# Mutating a minibinder against the glycerol-3-phosphate responsive antiterminator

The target is the glycerol-3-phosphate responsive antiterminator from Enterobacteriaceae.

Target sequence: MPLLHLLRQNPVIAAVKDNASLQLAIDSECQFISVLYGNICTISNIVKKIKNAGKYAFIHVDLLEGASNKEVVIQFLKLVTEADGIISTKASMLKAARAEVFFCIHHLFIVDSISFHNIDK

Starting binder sequence: MSEEDYEILIIIVFIEPDGTLRLVPSADEDFVERLVDGIEDGPYRLAAYVYDEREGVLHEITLPRPARNPEEARRYIRLLEEAARELIRRLARQ

Every structure and binding effect described here is predicted by computation, not measured.

## Candidate 1: Leu58→Ile + Thr62→Ala

Both mutations sit on the binder's fourth strand. The starting design, our current lead, cannot be placed reliably on the target, so its contacts are unknown. The pair leaves it a weaker predicted binder and is dropped. The candidate cannot be placed either, so no contact explains the loss.

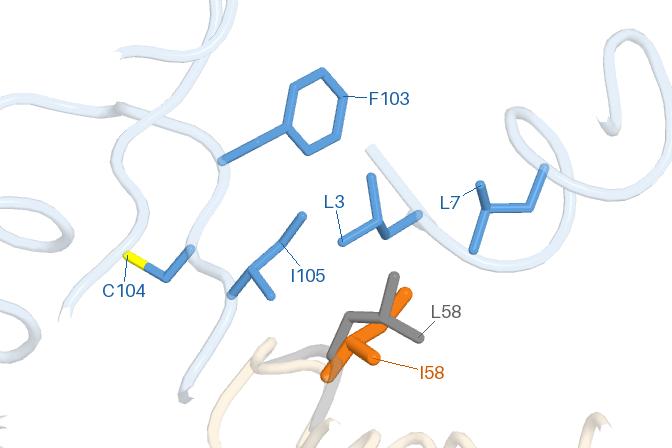
Binder Leu58→Ile, with the old side chain in gray, the new one in orange and target Leu3, Leu7, Phe103, Cys104 and Ile105 in blue. Here and below, any dashes link polar atoms that lie close in one sampled model; a bond that most other predictions lack is treated as absent in the text.

## Candidate 2: Thr62→Ser + Ile77→Val

Binder Thr62 and Ile77, the latter in the third helix, each lose a carbon; neither has a known partner. The variant is predicted to preserve affinity, more or less. Its placement remains uncertain, and the starting design stays.

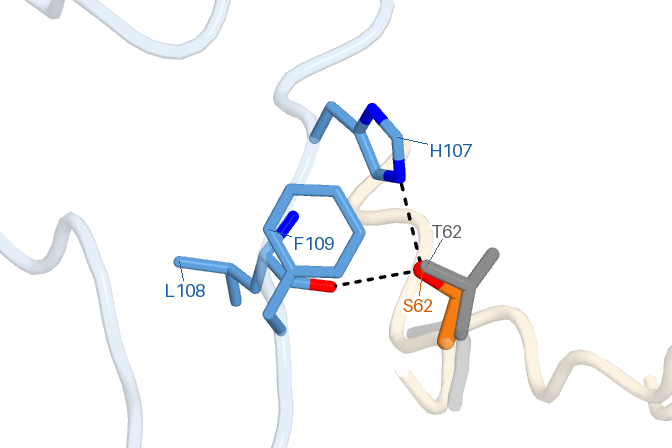
Binder Thr62→Ser beside target His107, Leu108 and Phe109.

## Candidate 3: Leu23→Phe + Ile61→Trp + Glu82→Lys + Leu87→Val

Aromatic rings enter the binder's second and fourth strands, while its third helix takes a charge reversal and a smaller side chain, all at positions without assigned contacts. Under these mutations, computed affinity goes down, and they are discarded. With no dependable complex, the cause stays open.

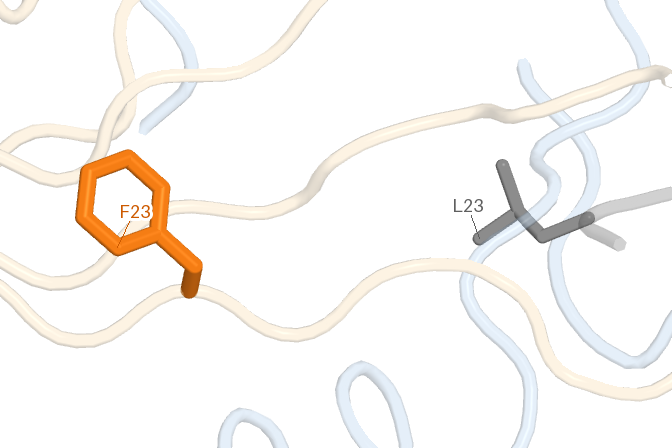
Binder Leu23→Phe, with the old binder overlaid on the new pose and no target residue near enough to draw.

## Candidate 4: Leu35→His + His59→Tyr

Binder Leu35 lies in the second helix and His59 on the fourth strand, their partners again unknown. The candidate is expected to grip the target about as firmly as the current lead. It finds no convincing position and is not kept.

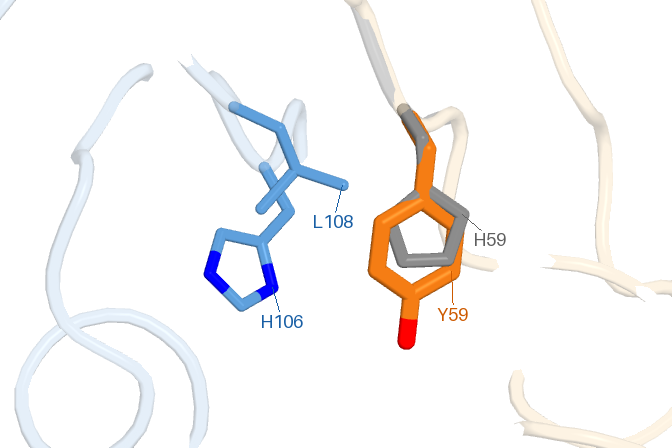
Binder His59→Tyr with target His106 and Leu108.

## Candidate 5: Leu21→Val + Glu53→Gln

This shortens a side chain on the binder's second strand and neutralizes a loop charge, neither with established contacts. The prediction is an about equally good binder, so the current lead stands.

There is now an interface to read, though. Binder Val21 makes a backbone hydrogen bond with target Ile13 and rests against Ile13 and Ala15, while binder Gln53 has no lasting contact. A better-defined complex need not mean higher predicted affinity.

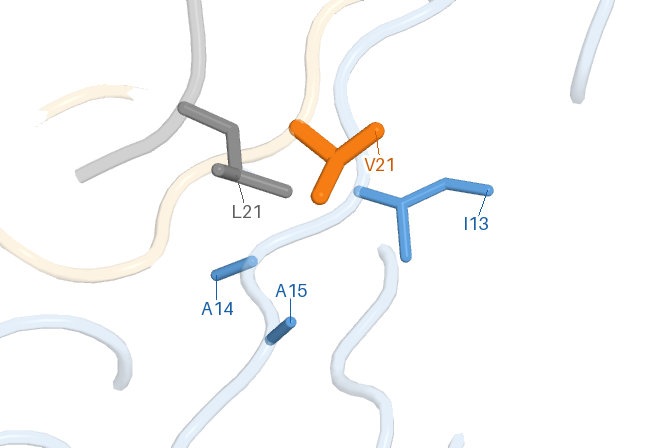
Binder Leu21→Val alongside target Ile13, Ala14 and Ala15.

## Candidate 6: Glu7→Gln + Leu23→Met

The binder loses a charge in its first helix and gains a flexible side chain on its second strand; the old contacts are undefined. The variant is modelled as roughly affinity-preserving. It does not dock reliably and is set aside.

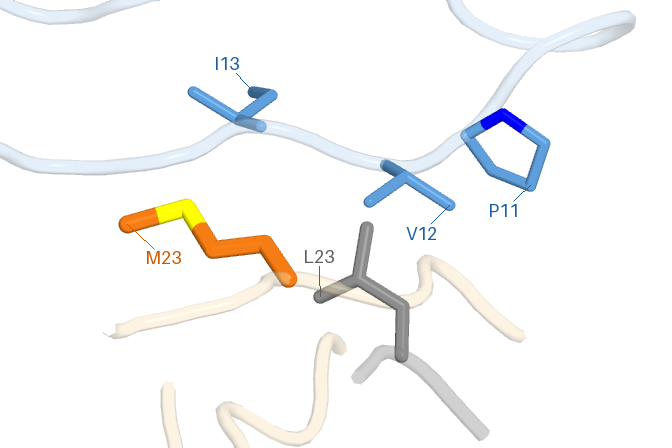
Binder Leu23→Met near target Pro11, Val12 and Ile13.

## Candidate 7: Leu21→His + Glu60→Met

The binder's second strand gains a polar ring, and its fourth trades an acid for a hydrophobic chain. Neither old residue has a known partner. Under this pair, predicted affinity goes up, and the candidate becomes the current lead.

Binder Met60 lies against target Ile105 and His107, and its backbone hydrogen-bonds to that of target His106 and Leu108, as neighbouring strands do in a sheet. Binder His21 makes no consistent contact. Methionine plausibly suits this partly nonpolar surface better than a carboxylate, which is costly to take out of water, but neither mutation is tested alone.

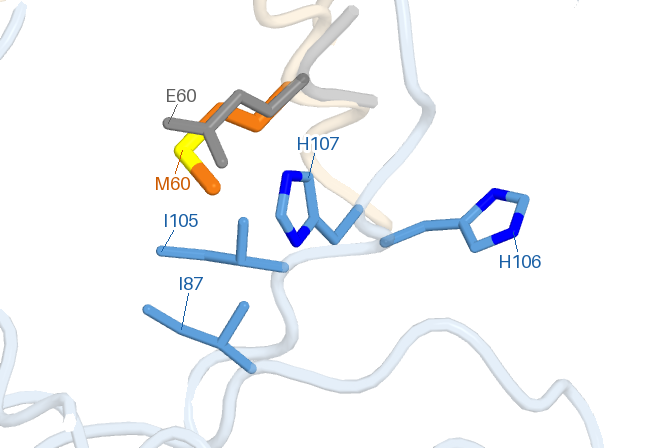
Binder Glu60→Met with target Ile87, Ile105, His106 and His107.

## Candidate 8: Phe14→Arg + Tyr49→Phe

Binder Phe14, on the first strand, touches target Leu4 and Arg8; binder Tyr49, on the third, touches target Ile13. The candidate is predicted to hold on about as firmly as the current lead and is not adopted.

Arg14 disengages and Phe49 only grazes target Ile13. The binder shifts, losing its Ile12 contacts with target Leu7 and Pro11 but gaining others, including a salt bridge from its Glu7 to target Arg8. The gains and losses may simply cancel.

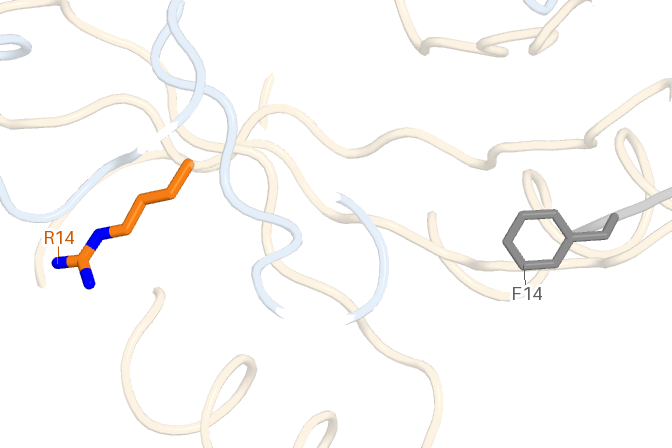
Binder Phe14→Arg, with the old binder superposed on the new pose and no target residue within drawing range.

## Candidate 9: Leu9→Glu + Tyr51→Glu + Thr62→Glu + Leu79→Ile

Binder loop residue Leu9 touches target Ile13, third-strand Tyr51 touches target Leu4, and helical Leu79 brushes target Ile110. Binder Thr62 contacts and hydrogen-bonds to target His107, pairing its backbone with Leu108 and Ile110. The mutations leave a stronger predicted binder, and all carry forward.

In a shifted complex, Glu9 forms a salt bridge with target Arg8, and Glu51 meets target Met1 and Leu4. Glu62 keeps threonine's interactions and also reaches target Phe109, while Ile79 stays marginal. Binder Gly19 and His21 now make backbone hydrogen bonds with target Ala15 and Ile13, and binder Asp5 no longer sits near the like-charged target Asp18. Better charge matching and added strand pairing could both contribute.

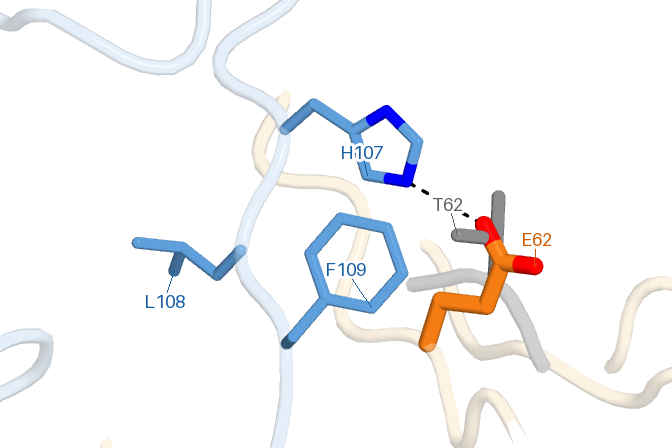
Binder Thr62→Glu next to target His107, Leu108 and Phe109.

## Candidate 10: Leu63→Ile + Pro66→Val

Binder Leu63, on the fourth strand, leans on target Ile110, while Pro66 in the following loop has no regular partner. The variant is computed to enhance affinity and becomes the current lead.

Ile63 still meets target Ile110, and Val66 stays off the interface. Binder Val57 and Leu58 actually lose their packing with target Cys104 and Ile105, so the contacts do not explain the gain.

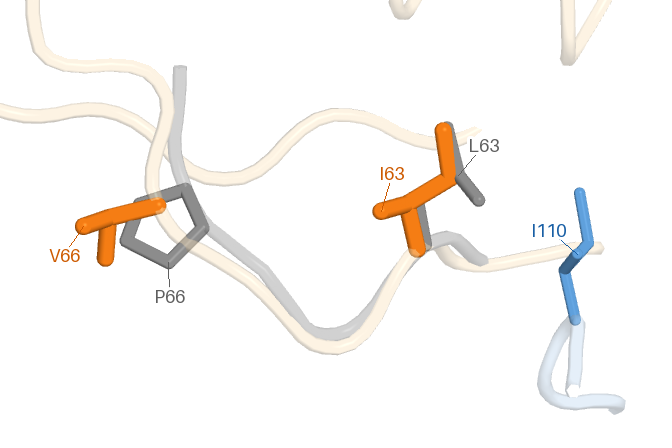
Binder Leu63→Ile + Pro66→Val with target Ile110.

## Candidate 11: Asp18→Asn + Leu23→Phe

Binder loop residue Asp18 skims target Ala15. Binder Leu23 nestles among target Leu7, Pro11 and Ile13, with a backbone hydrogen bond to Pro11. Under these mutations, modelled affinity falls, and the current lead is retained.

Both replacements keep those contacts. Elsewhere some packing is gained, but binder Gly19 loses its backbone bond to target Ala15, and binder Leu87 leaves target Ile119. The larger ring or the altered loop may disturb the strand pairing.

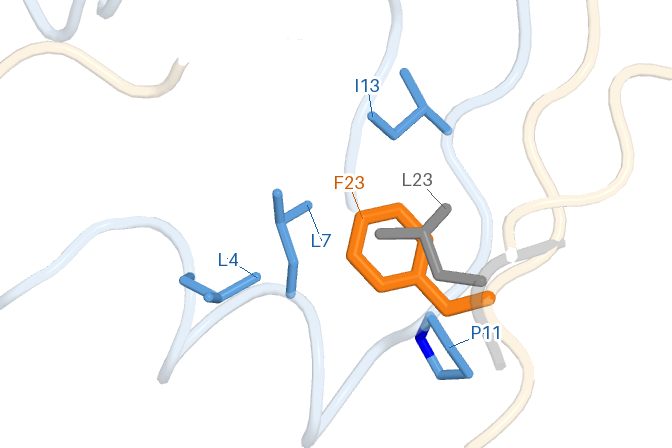
Binder Leu23→Phe among target Leu4, Leu7, Pro11 and Ile13.

## Candidate 12: Ile11→Gln + Asp18→Pro + Met60→His + Leu87→Phe

In the binder, first-strand Ile11 has no stable contact, Asp18 skims target Ala15, Met60 lies on target His107, and third-helix Leu87 touches target Ile119. The candidate is predicted to grip far less firmly than the current lead and is rejected.

Gln11 and Pro18 make no persistent contact, His60 retains the backbone bonds and packing, and Phe87 adds target Leu108. Binder Leu23 loses target Ile13, but the contacts hardly account for so large a drop. Proline may strain the loop, or the more polar residues at 11 and 60 may bury poorly.

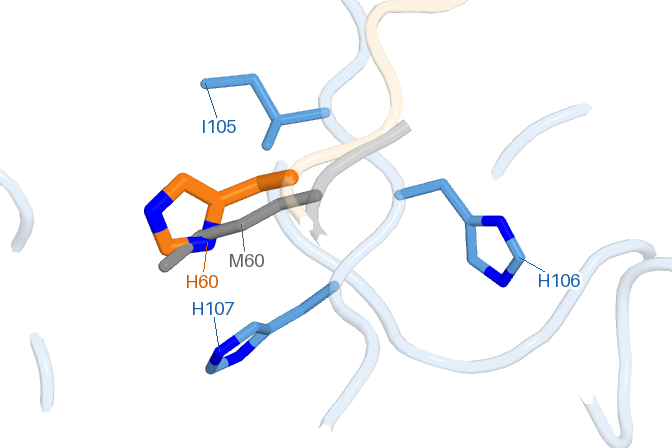
Binder Met60→His beside target Ile105, His106 and His107.

## Candidate 13: Thr20→Tyr + His59→Tyr

Binder Thr20, on the second strand, only just reaches target Val12 and Ile13. Binder His59 touches and hydrogen-bonds to target His106. The two tyrosines leave a stronger predicted binder, which takes over as the current lead.

Tyr20 settles against target Ala14 and Cys30. Tyr59 gives up the hydrogen bond but covers target His106 and Leu108. Binder Glu9 and Ile11 also pick up target Leu4. The larger rings probably bury more surface. Tyr59 brought no evident gain in candidate 4, but its companion mutation and background differed.

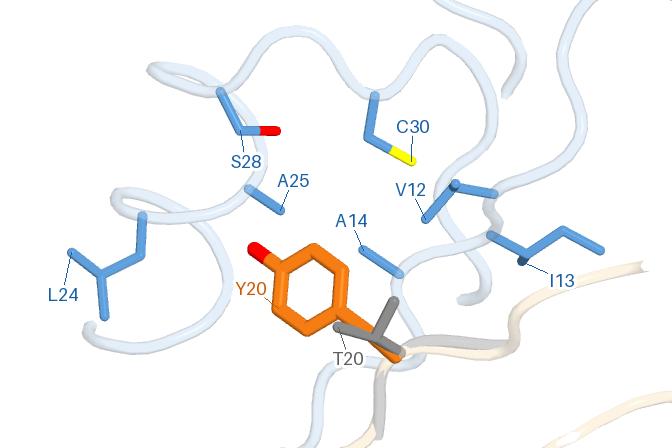
Binder Thr20→Tyr with surrounding target residues, including Val12, Ile13, Ala14 and Cys30.

## Candidate 14: Ile11→Leu + Tyr20→Thr + Met60→Glu + Glu62→Asp

Binder Ile11 now contacts target Leu4 and Arg8, and Tyr20 covers target Ala14 and Cys30. Binder Met60 and Glu62 share target His107, with Glu62 extending to target Phe109. The variant is predicted to lower affinity sharply and is dropped.

Leu11 loses its hold, and Thr20 merely brushes target Ala14. Asp62 keeps its hydrogen bonds but stops packing against target His107, while Glu60 retains methionine's contacts. Since the backbone pairing survives, lost packing and the charge restored at 60 are the likelier causes.

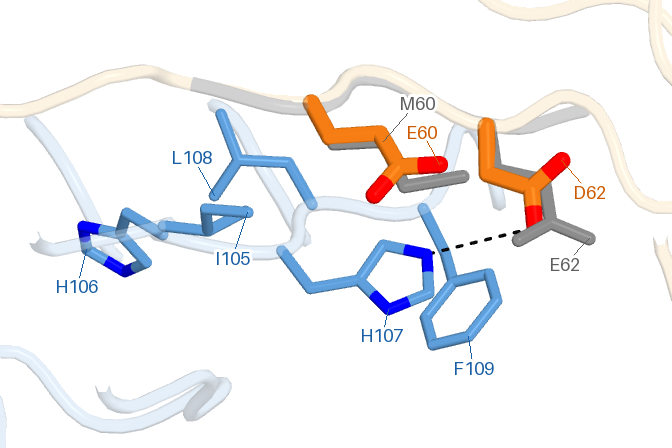
Binder Met60→Glu + Glu62→Asp along target Ile105 through Phe109.

## Candidate 15: Glu9→Arg + Tyr20→Thr

Binder Glu9 lies against target Leu4 and Arg8, salt-bridging the latter, and Tyr20 rests on target Ala14 and Cys30. Under this pair, expected affinity goes down steeply, and the current lead stays.

Arg9 keeps the same neighbours but puts a positive charge beside target Arg8. Thr20 has only glancing contact with target Val12 and Ile13. Repulsion and the missing ring probably both cost something, in unknown proportions.

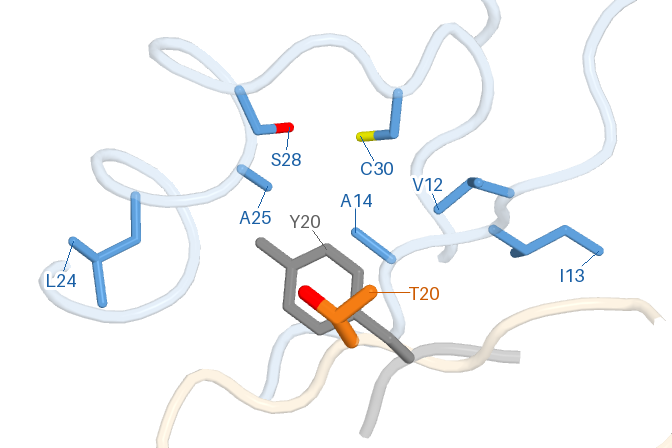
Binder Tyr20→Thr with nearby target residues, including Val12, Ile13, Ala14 and Cys30.

## Candidate 16: Glu9→Leu + Gly56→Leu

Leucines replace binder Glu9, the partner of target Arg8, and fourth-strand Gly56, which scarcely reaches target Cys104. This yields a binder predicted to grip much less firmly than the current lead, and it is not kept.

Leu56 gains contact with target Phe103 and a backbone bond to Cys104. However, the binder shifts: Leu9 has no steady partner, Ile11 leaves target Leu4 and Arg8, and Tyr49 leaves target Leu7. Losing the salt bridge and this helix packing seems to outweigh the extra pairing, though either mutation could drive the movement.

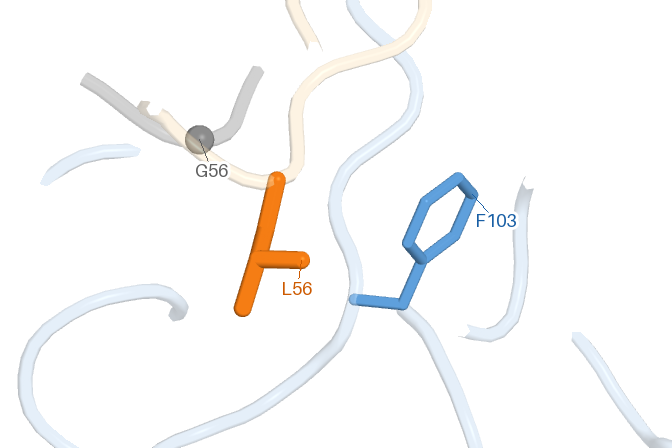
Binder Gly56→Leu with target Phe103.

## The final design and its mutations

The best design is candidate 13, predicted to bind far better than the start and with a confidently modelled interface. It carries Leu9→Glu + Thr20→Tyr + Leu21→His + Tyr51→Glu + His59→Tyr + Glu60→Met + Thr62→Glu + Leu63→Ile + Pro66→Val + Leu79→Ile.

Final binder sequence: MSEEDYEIEIIIVFIEPDGYHRLVPSADEDFVERLVDGIEDGPYRLAAYVEDEREGVLYMIEIPRVARNPEEARRYIRILEEAARELIRRLARQ

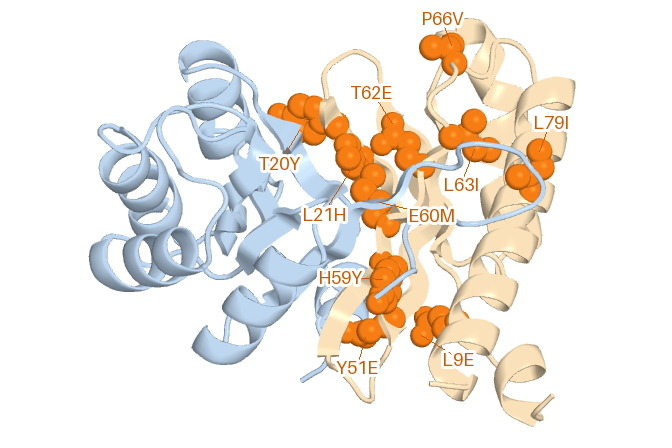
The whole final complex, with the target pale blue, the binder pale orange and side chains that differ from the start as orange spheres.

## What this target wants from a binder

The predictions favor backbone pairing along two target segments: binder residues 58, 60 and 62 with target Cys104 through Ile110, and binder residues 19, 21 and 23 with target Ala15, Ile13 and Pro11. Around these, binder Glu55 salt-bridges target Arg98, and binder Ala83 and Leu87 supply nonpolar cover for target Phe116, Leu108 and Ile119.

Side-chain preferences are inferred, since the mutations always come in groups. On the binder, the predictions favor an acid at 9 facing target Arg8, isoleucine at 11 against the same helix, tyrosines at 20 and 59, leucine at 23, hydrophobic methionine at 60 and glutamate's reach at 62. They disfavor combinations that put arginine or leucine at 9, shrink 20 or 62, place phenylalanine at 23 or proline at 18, or make 60 polar or charged.